User: The target is a DUF7344 domain-containing protein from Halobacteria, and the binder is a nanobody.

Target: MAGLQQAQRDVSTIFGAFAHHRRRYALRGLRMHENPMSVADLADEVAIRENESPVTEIPAEEVKRVSLSLYHTHIPKLAAANLVQYDRERDSVALTERVEEIEQYRALLTVE

Starting design: EVQLVESGGGLVQPGGSLRLSCAASRFTFDDGYLYWVRQAPGKGLEWVSEISGRNGKTKYPDSVKGRFTISRDNAKNTLYLQMNSLRPEDTAVYYCAAYVESISGGGYEYDDYRGQGTLVTVSS

Structure prediction before any mutation:
Amino acid sequence: MAGLQQAQRDVSTIFGAFAHHRRRYALRGLRMHENPMSVADLADEVAIRENESPVTEIPAEEVKRVSLSLYHTHIPKLAAANLVQYDRERDSVALTERVEEIEQYRALLTVE
Amino acid sequence: EVQLVESGGGLVQPGGSLRLSCAASRFTFDDGYLYWVRQAPGKGLEWVSEISGRNGKTKYPDSVKGRFTISRDNAKNTLYLQMNSLRPEDTAVYYCAAYVESISGGGYEYDDYRGQGTLVTVSS
Repeated sequence: MAGLQQAQRDVSTIFGAFAHHRRRYALRGLRMHENPMSVADLADEVAIRENESPVTEIPAEEVKRVSLSLYHTHIPKLAAANLVQYDRERDSVALTERVEEIEQYRALLTVE
Repeated sequence: EVQLVESGGGLVQPGGSLRLSCAASRFTFDDGYLYWVRQAPGKGLEWVSEISGRNGKTKYPDSVKGRFTISRDNAKNTLYLQMNSLRPEDTAVYYCAAYVESISGGGYEYDDYRGQGTLVTVSS
């Protein structure tokens, strides 16, 4: 019983982490560029990939929208999946060891 | 609450085509992101397509690019996945999913709505 409930929770949690491209781009940025990364730097990285443009060509309001979505939705979702940890004092995000165990994460790194 | 119902799955031969449908209720396509994900037997979930409600931009992983097409019909509130050149590796339960991006009320609404799935079997 407990093992089945854990497996069902893992599938639902990974589904959430996998669904939104901003979460996929955040994981890719941490894996491929810098870990840990400040939320401000992570928002730039996500916005660059989402817009396929240098950050200097992206409207400031769009980067702010990405940053707010990271704070309010995506970092909490990734943390709930135990894929990242948020450091409130540094305002930064780091990958956990679980990210290496998730086969979906490897697929996310090769998608674009 | 958002409800998503998939249909259109079935048995098809390699090289064949299927079109999946996802009827949505209480969700407007202009307010979020829509996805198809799949789970092959004994495997984890794999993202297979995405369309933005706001600008209609689509994205695909390399495993399905050129073979699968996501689209929507806002009048029918329905999301589609056209699957061509199907391979045995495409055998999976396919789920429609939605992410609602709402700021009203200062909170986050529903992130990961998923239908019950529709089975696609690609076999000789």

How does the nanobody sit?

Advisor: All structures and binding effects here are computed, not measured. Numbering runs sequentially along each chain.

The binder's framework residues V37, L45 and R114 gather around target F15, while its Y33, Y35, E50 and Y99 cover the target stretch from A19 to H21. Acidic CDR3 residues form salt bridges with target R22, R23 and K77.

User: Binder Y108, in CDR3, grazes target T73. What does Y108S do?

Advisor: It is predicted to impair binding. The variant cannot be placed reliably, so its contacts are unknown, but the ring may contribute more than its light touch suggests.

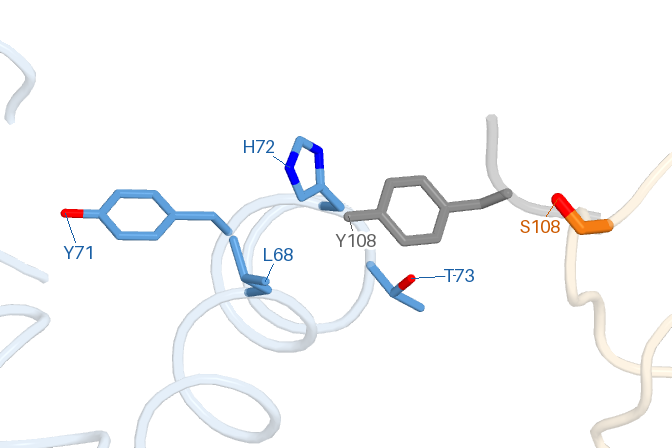
Y108S is overlaid on the earlier pose, with the old side chain gray, the new one orange and target L68, Y71, H72 and T73 blue. Each close-up shows one of several predicted models, with close polar atoms joined by dashes; a bond that most other predictions lack is treated as absent in the text.

User: And Y108V, at the same spot beside target T73?

Advisor: Predicted affinity decreases, again without a dependable pose. Valine is hydrophobic but short, which suggests that greasiness cannot replace tyrosine's reach.

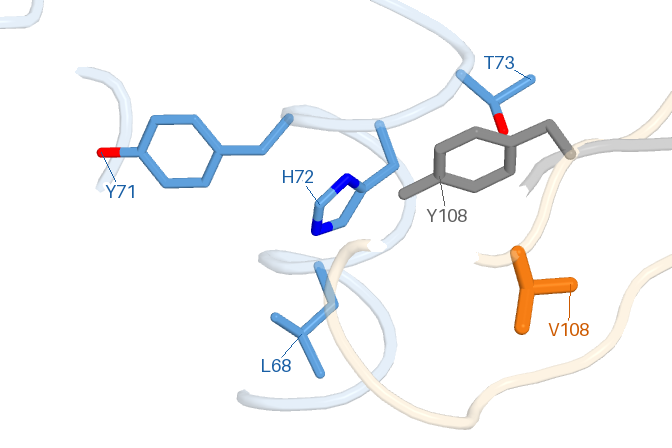
Y108V is overlaid on the earlier pose near target L68, Y71, H72 and T73.

User: Binder Y35 rests against target A19 and H20, and binder K59 hydrogen-bonds to target Y25. What about Y35V/K59N?

Advisor: This variant is far less likely to bind, by the model, and its placement is uncertain. Shortening both side chains may leave gaps, though neither substitution can be blamed alone.

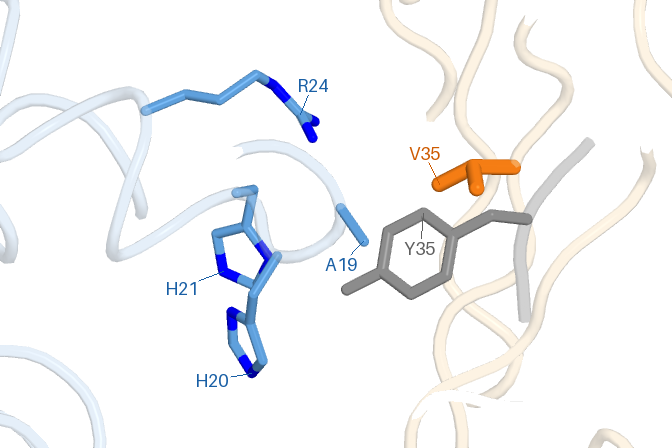
Y35V is shown with target A19, H20, H21 and R24.

User: What about A97F/Y108L? Binder A97 has no lasting contact, and Y108 skims target T73.

Advisor: The pair is predicted to impair binding. No trustworthy pose emerges, leaving both crowding by phenylalanine and loss of tyrosine as possible causes.

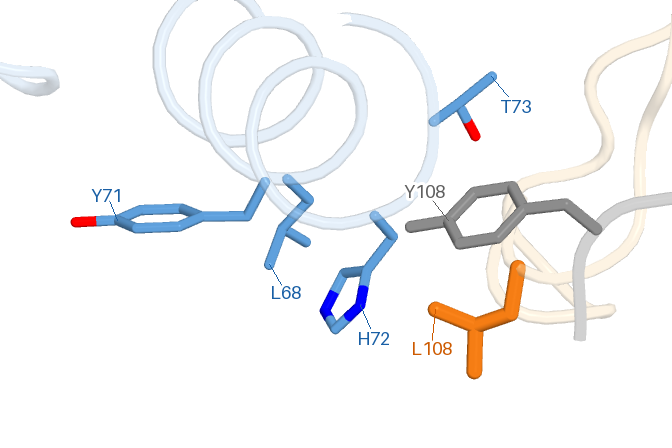
Y108L appears beside target L68, Y71, H72 and T73.

User: K59F/D111S changes the binder's partners for target Y25 and K77, respectively. How does it fare?

Advisor: Predicted affinity increases, making this the best design so far. F59 lies against target H21, while S111 makes no steady contact. The pose shifts, bringing binder W47 against target A19, binder E50 against target H20, and binder D62 into a hydrogen bond with target T110. An aromatic ring may suit this basic neighbourhood better than lysine, but either substitution could be responsible.

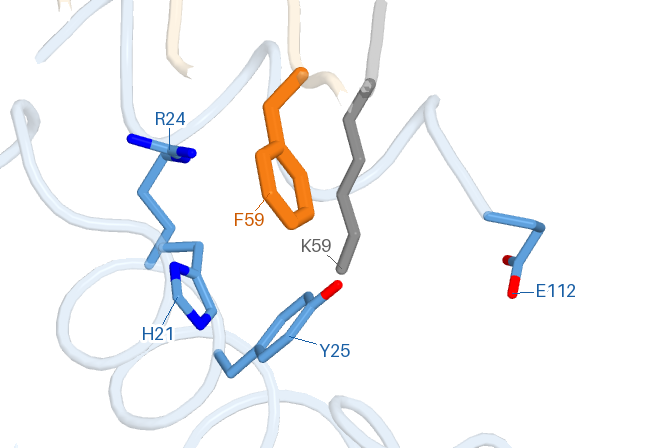
K59F is shown with target H21, R24, Y25 and E112.

User: On that design, binder I103 brushes target R65 and L68. What does I103V do?

Advisor: Predicted affinity is essentially unchanged, so I103 stays. Valine nestles against both residues, but binder Y33 loses target H20 and binder D62 loses target T110. These changes may cancel out.

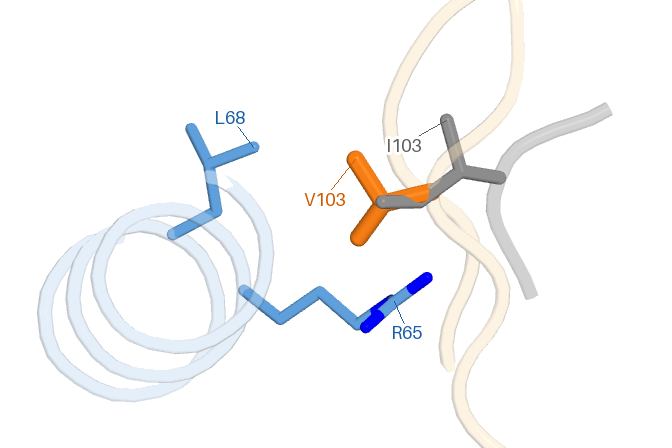
I103V appears beside target R65 and L68.

User: Binder Y99 contacts target H20, T73 and H74, and binder Y108 now lies along target L68, S69 and H72. What about Y99N/Y108S?

Advisor: It is predicted to impair binding severely, and no reliable arrangement is found. Removing both rings probably strips away much of CDR3's contact surface. Y108S was already unfavorable alone, so asparagine's share is unclear.

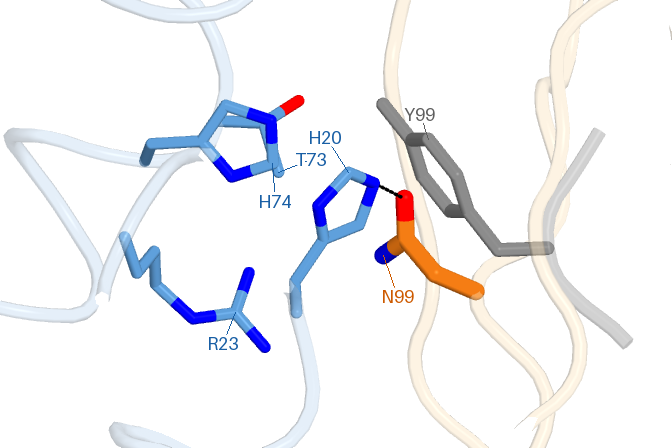
Y99N is shown with target H20, R23, T73 and H74.

User: Binder E50 touches target H20, hydrogen-bonds to H21's backbone and side chain, and pairs with R24. Binder K57 bonds with target Y25 and E52. What does E50S/K57R do?

Advisor: Predicted affinity decreases sharply, with the pose unresolved. Arginine preserves the charge at 57, so losing the glutamate's network is the likelier cause, though the pair cannot prove it.

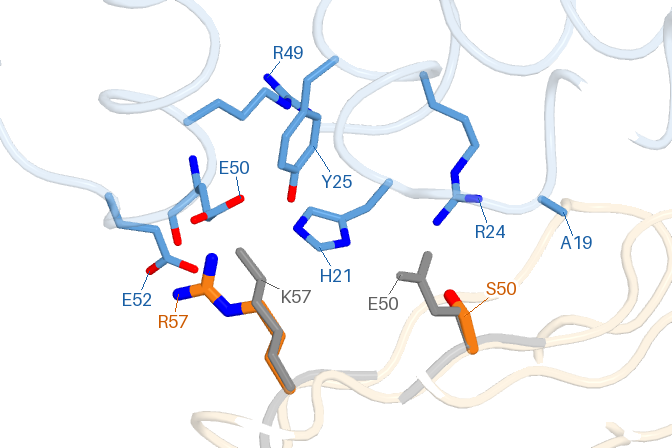
E50S/K57R is overlaid on the earlier pose near target H21, R24, Y25 and E52.

User: What about Y99I alone, replacing the ring against target H20, T73 and H74?

Advisor: By the model, binding becomes much less likely. There is no credible pose to inspect, but a branched, wholly nonpolar side chain may fit this polar patch poorly.

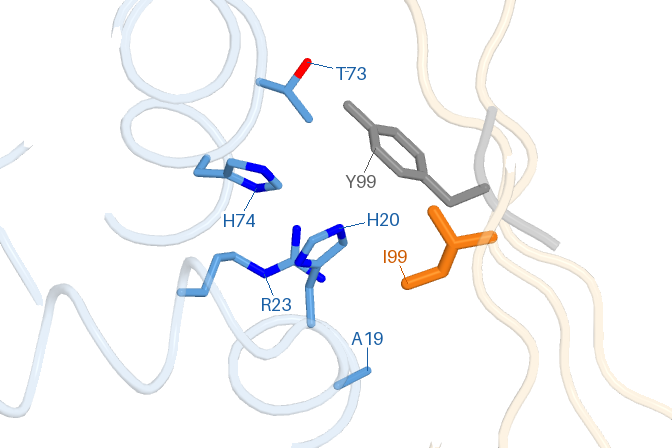
Y99I appears among target A19, H20, R23, T73 and H74.

User: Binder F59 leans on target H21. What does F59W do?

Advisor: It is predicted to improve binding and joins the best design so far. Tryptophan keeps the target H21 contact and hydrogen-bonds to target Y25, although binder Y33 loses target H20. The indole seems to combine phenylalanine's flat face with a hydrogen-bond donor, which the original lysine also offered.

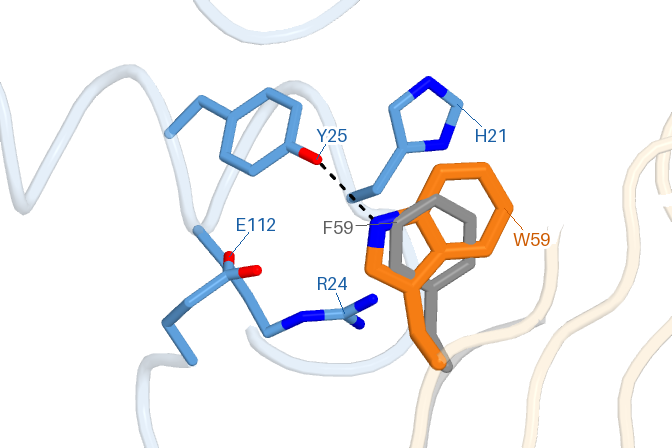
F59W is shown with target H21, R24, Y25 and E112.

User: Binder Y33 still contacts target H21, while binder R54 has no steady partner. And Y33N/R54K?

Advisor: Predicted binding stays about level, and the pair is not kept. N33 only grazes target H21 and K54 remains unengaged, suggesting that neither position bears much load here.

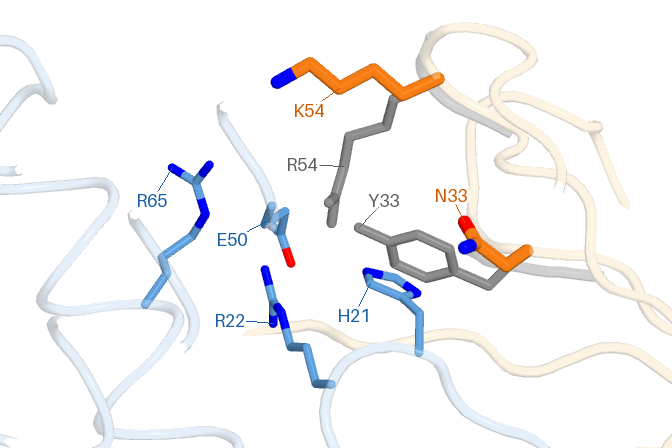
Y33N/R54K appears with target H21, R22, E50 and R65.

User: Binder Y99 now rests against target H20 and hydrogen-bonds to it. What about Y99E?

Advisor: Predicted affinity increases, and this becomes the best design so far. E99 stays against target H20 and adds a salt bridge to target R23. Binder Y33 regains target H20, and binder L45 and W47 form backbone hydrogen bonds to target Q104. Unlike isoleucine, glutamate complements the local positive charge, which probably explains the gain.

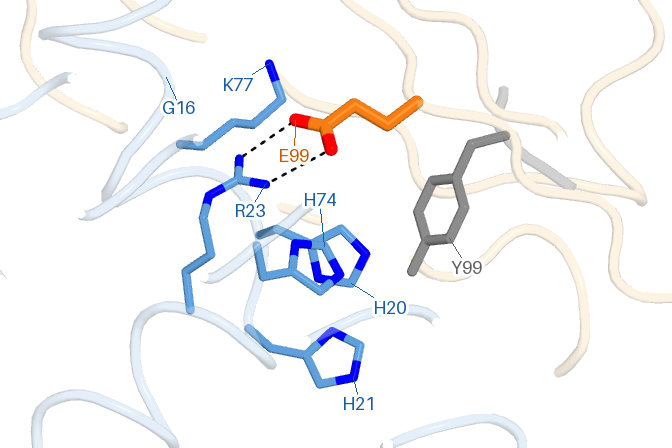
Y99E is shown with target H20, R23, H74 and K77.

User: Binder D30 has no stable contact, and W59 engages target H21 and Y25. What does D30S/W59K do?

Advisor: It is predicted to impair binding greatly. The pose shifts: K59 moves against target R49, V111 and E112 and pairs with target E52, while S30 stays unengaged. Other contacts appear, but binder W47 loses target F18 and A19, and binder Y33 loses target H20. Losing the indole is the likelier cause, as it may hold the binder in register.

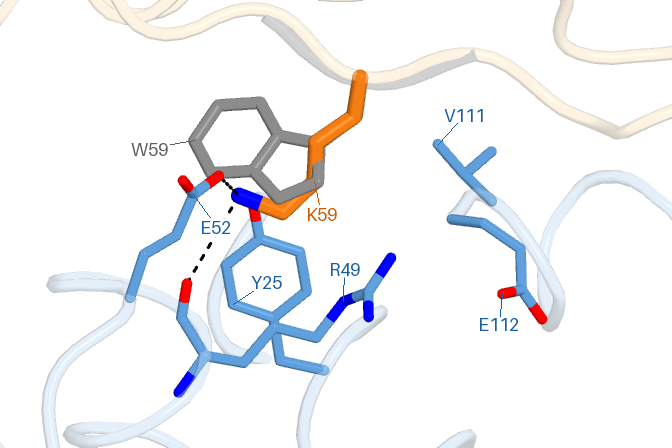
W59K is shown near target Y25, R49, E52, V111 and E112, with the old binder overlaid on the new pose.

User: And E50W, at the binder glutamate that engages target H20, H21 and R24?

Advisor: The model makes this variant far less likely to bind and cannot place it with confidence. Tryptophan is bulky and lacks the carboxylate, so it probably both crowds the site and breaks the polar network.

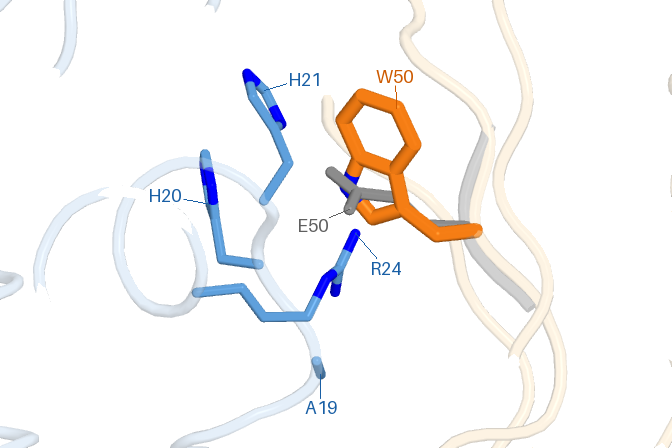
E50W is overlaid on the earlier pose near target A19, H20, H21 and R24.

User: Binder Y35, in CDR1, sits against target A19. What about Y35R?

Advisor: Predicted affinity decreases steeply. Arginine contacts target A19 and H20 and hydrogen-bonds to A19's backbone. Binder E101 gains a bond to target S69, while binder W47 loses its bond to target Q104. These contacts hardly explain the drop, though added positive charge near the target's arginines might.

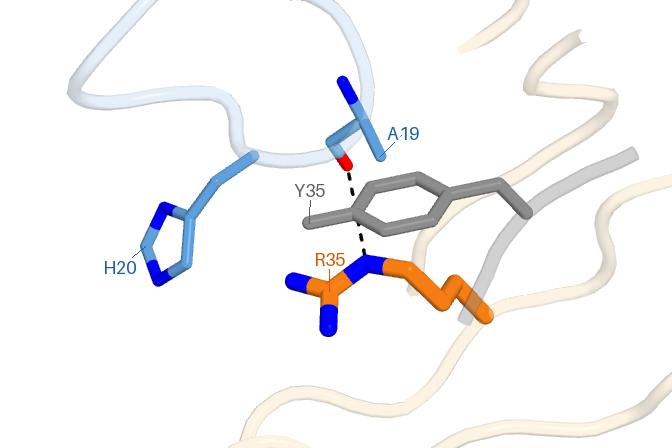
Y35R appears beside target A19 and H20.

User: Binder E99 touches target H20 and pairs with target R23. What does E99Q do?

Advisor: It is predicted to impair binding. Glutamine keeps the target H20 contact but loses the salt bridge. Since the side chains are nearly the same shape, this points to charge.

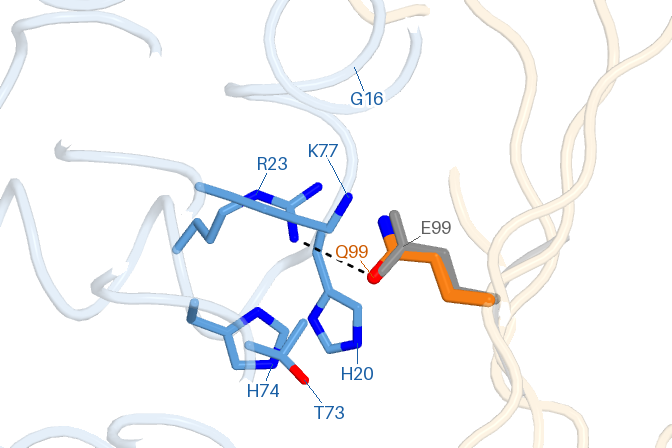
E99Q is shown with target H20, R23, H74 and K77.

User: E99M/Y108S changes that same glutamate and binder Y108, which now contacts target S69 and H72 and hydrogen-bonds to T73. What happens?

Advisor: Binding is much less likely, by the model. M99 touches target H20 and K77 without a salt bridge, and S108 scarcely reaches target H72. Binder A97 gains target F15, but other contacts disappear, including binder E101's bridge to target R22. Both substitutions plausibly contribute.

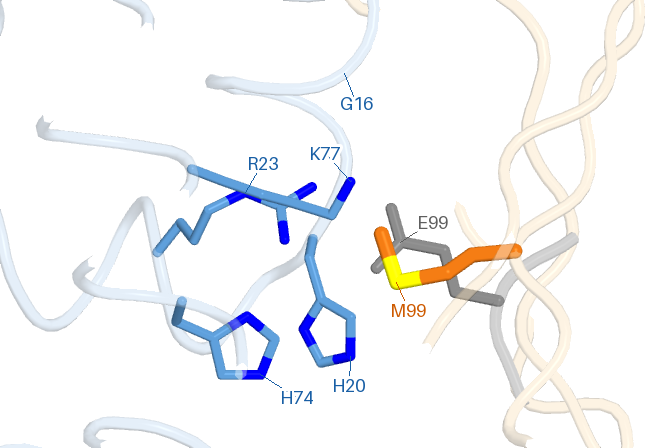
E99M appears among target G16, H20, R23, H74 and K77.

User: What about W59H, replacing the indole against target H21 and Y25?

Advisor: A large decrease in predicted affinity follows. Histidine merely brushes target Y25 and E52, binder W47 loses target F18, and the backbone bonds to target Q104 vanish. The smaller, more polar ring apparently cannot fill the space beside target H21.

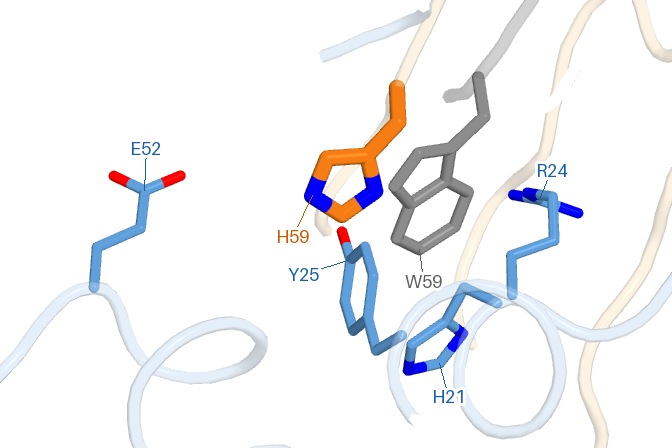
W59H is shown with target H21, R24, Y25 and E52.

User: Binder E50 engages target H20, H21 and R24, and binder E101 pairs with target R22. What does E50N/E101W do?

Advisor: It is predicted to impair binding heavily, leaving no settled pose. Both substitutions remove an acid facing an arginine, which is a plausible cause, but their effects cannot be separated.

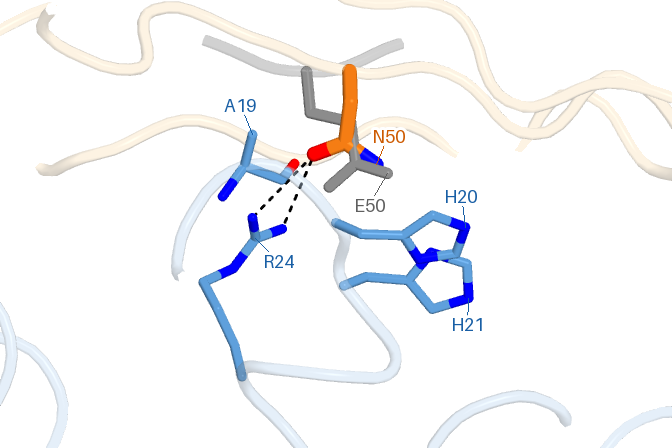
E50N appears beside target A19, H20, H21 and R24.

User: Which design is best overall?

Advisor: The one carrying K59W/Y99E/D111S, whose predicted affinity is far higher than the starting design's.

Final design: EVQLVESGGGLVQPGGSLRLSCAASRFTFDDGYLYWVRQAPGKGLEWVSEISGRNGKTWYPDSVKGRFTISRDNAKNTLYLQMNSLRPEDTAVYYCAAEVESISGGGYEYSDYRGQGTLVTVSS

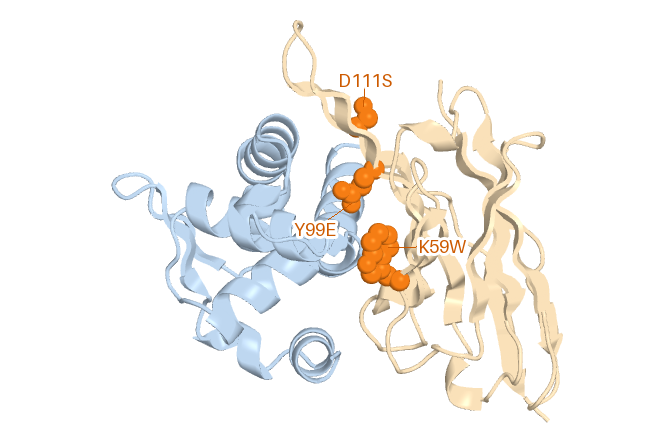
The final complex shows the target in pale blue and the binder in pale orange, with K59W/Y99E/D111S as orange spheres.

User: What does this target want from a binder?

Advisor: The predictions favor acids facing its basic surface: binder E50 at target H21 and R24, and binder E99 at target R23. Binder E101 and D112 also pair with target R22 and K77, although no variant isolates them.

They also favor large aromatics: tryptophan at binder position 59 against target H21 and Y25, tyrosine at 35 against target A19, and tyrosine at 108 along target S69, H72 and T73. The binder's L45 and W47, never varied, cover the hydrophobic patch of target V11, F15, F18 and A19. Binder positions 33, 54 and 103 tolerate the substitutions tried, and 111 does not appear to need an acid.

By the model, the things to avoid are removing the negative charge at binder position 50 or 99, placing a positive charge at 35 or 59, and shrinking the side chain at 59 or 108.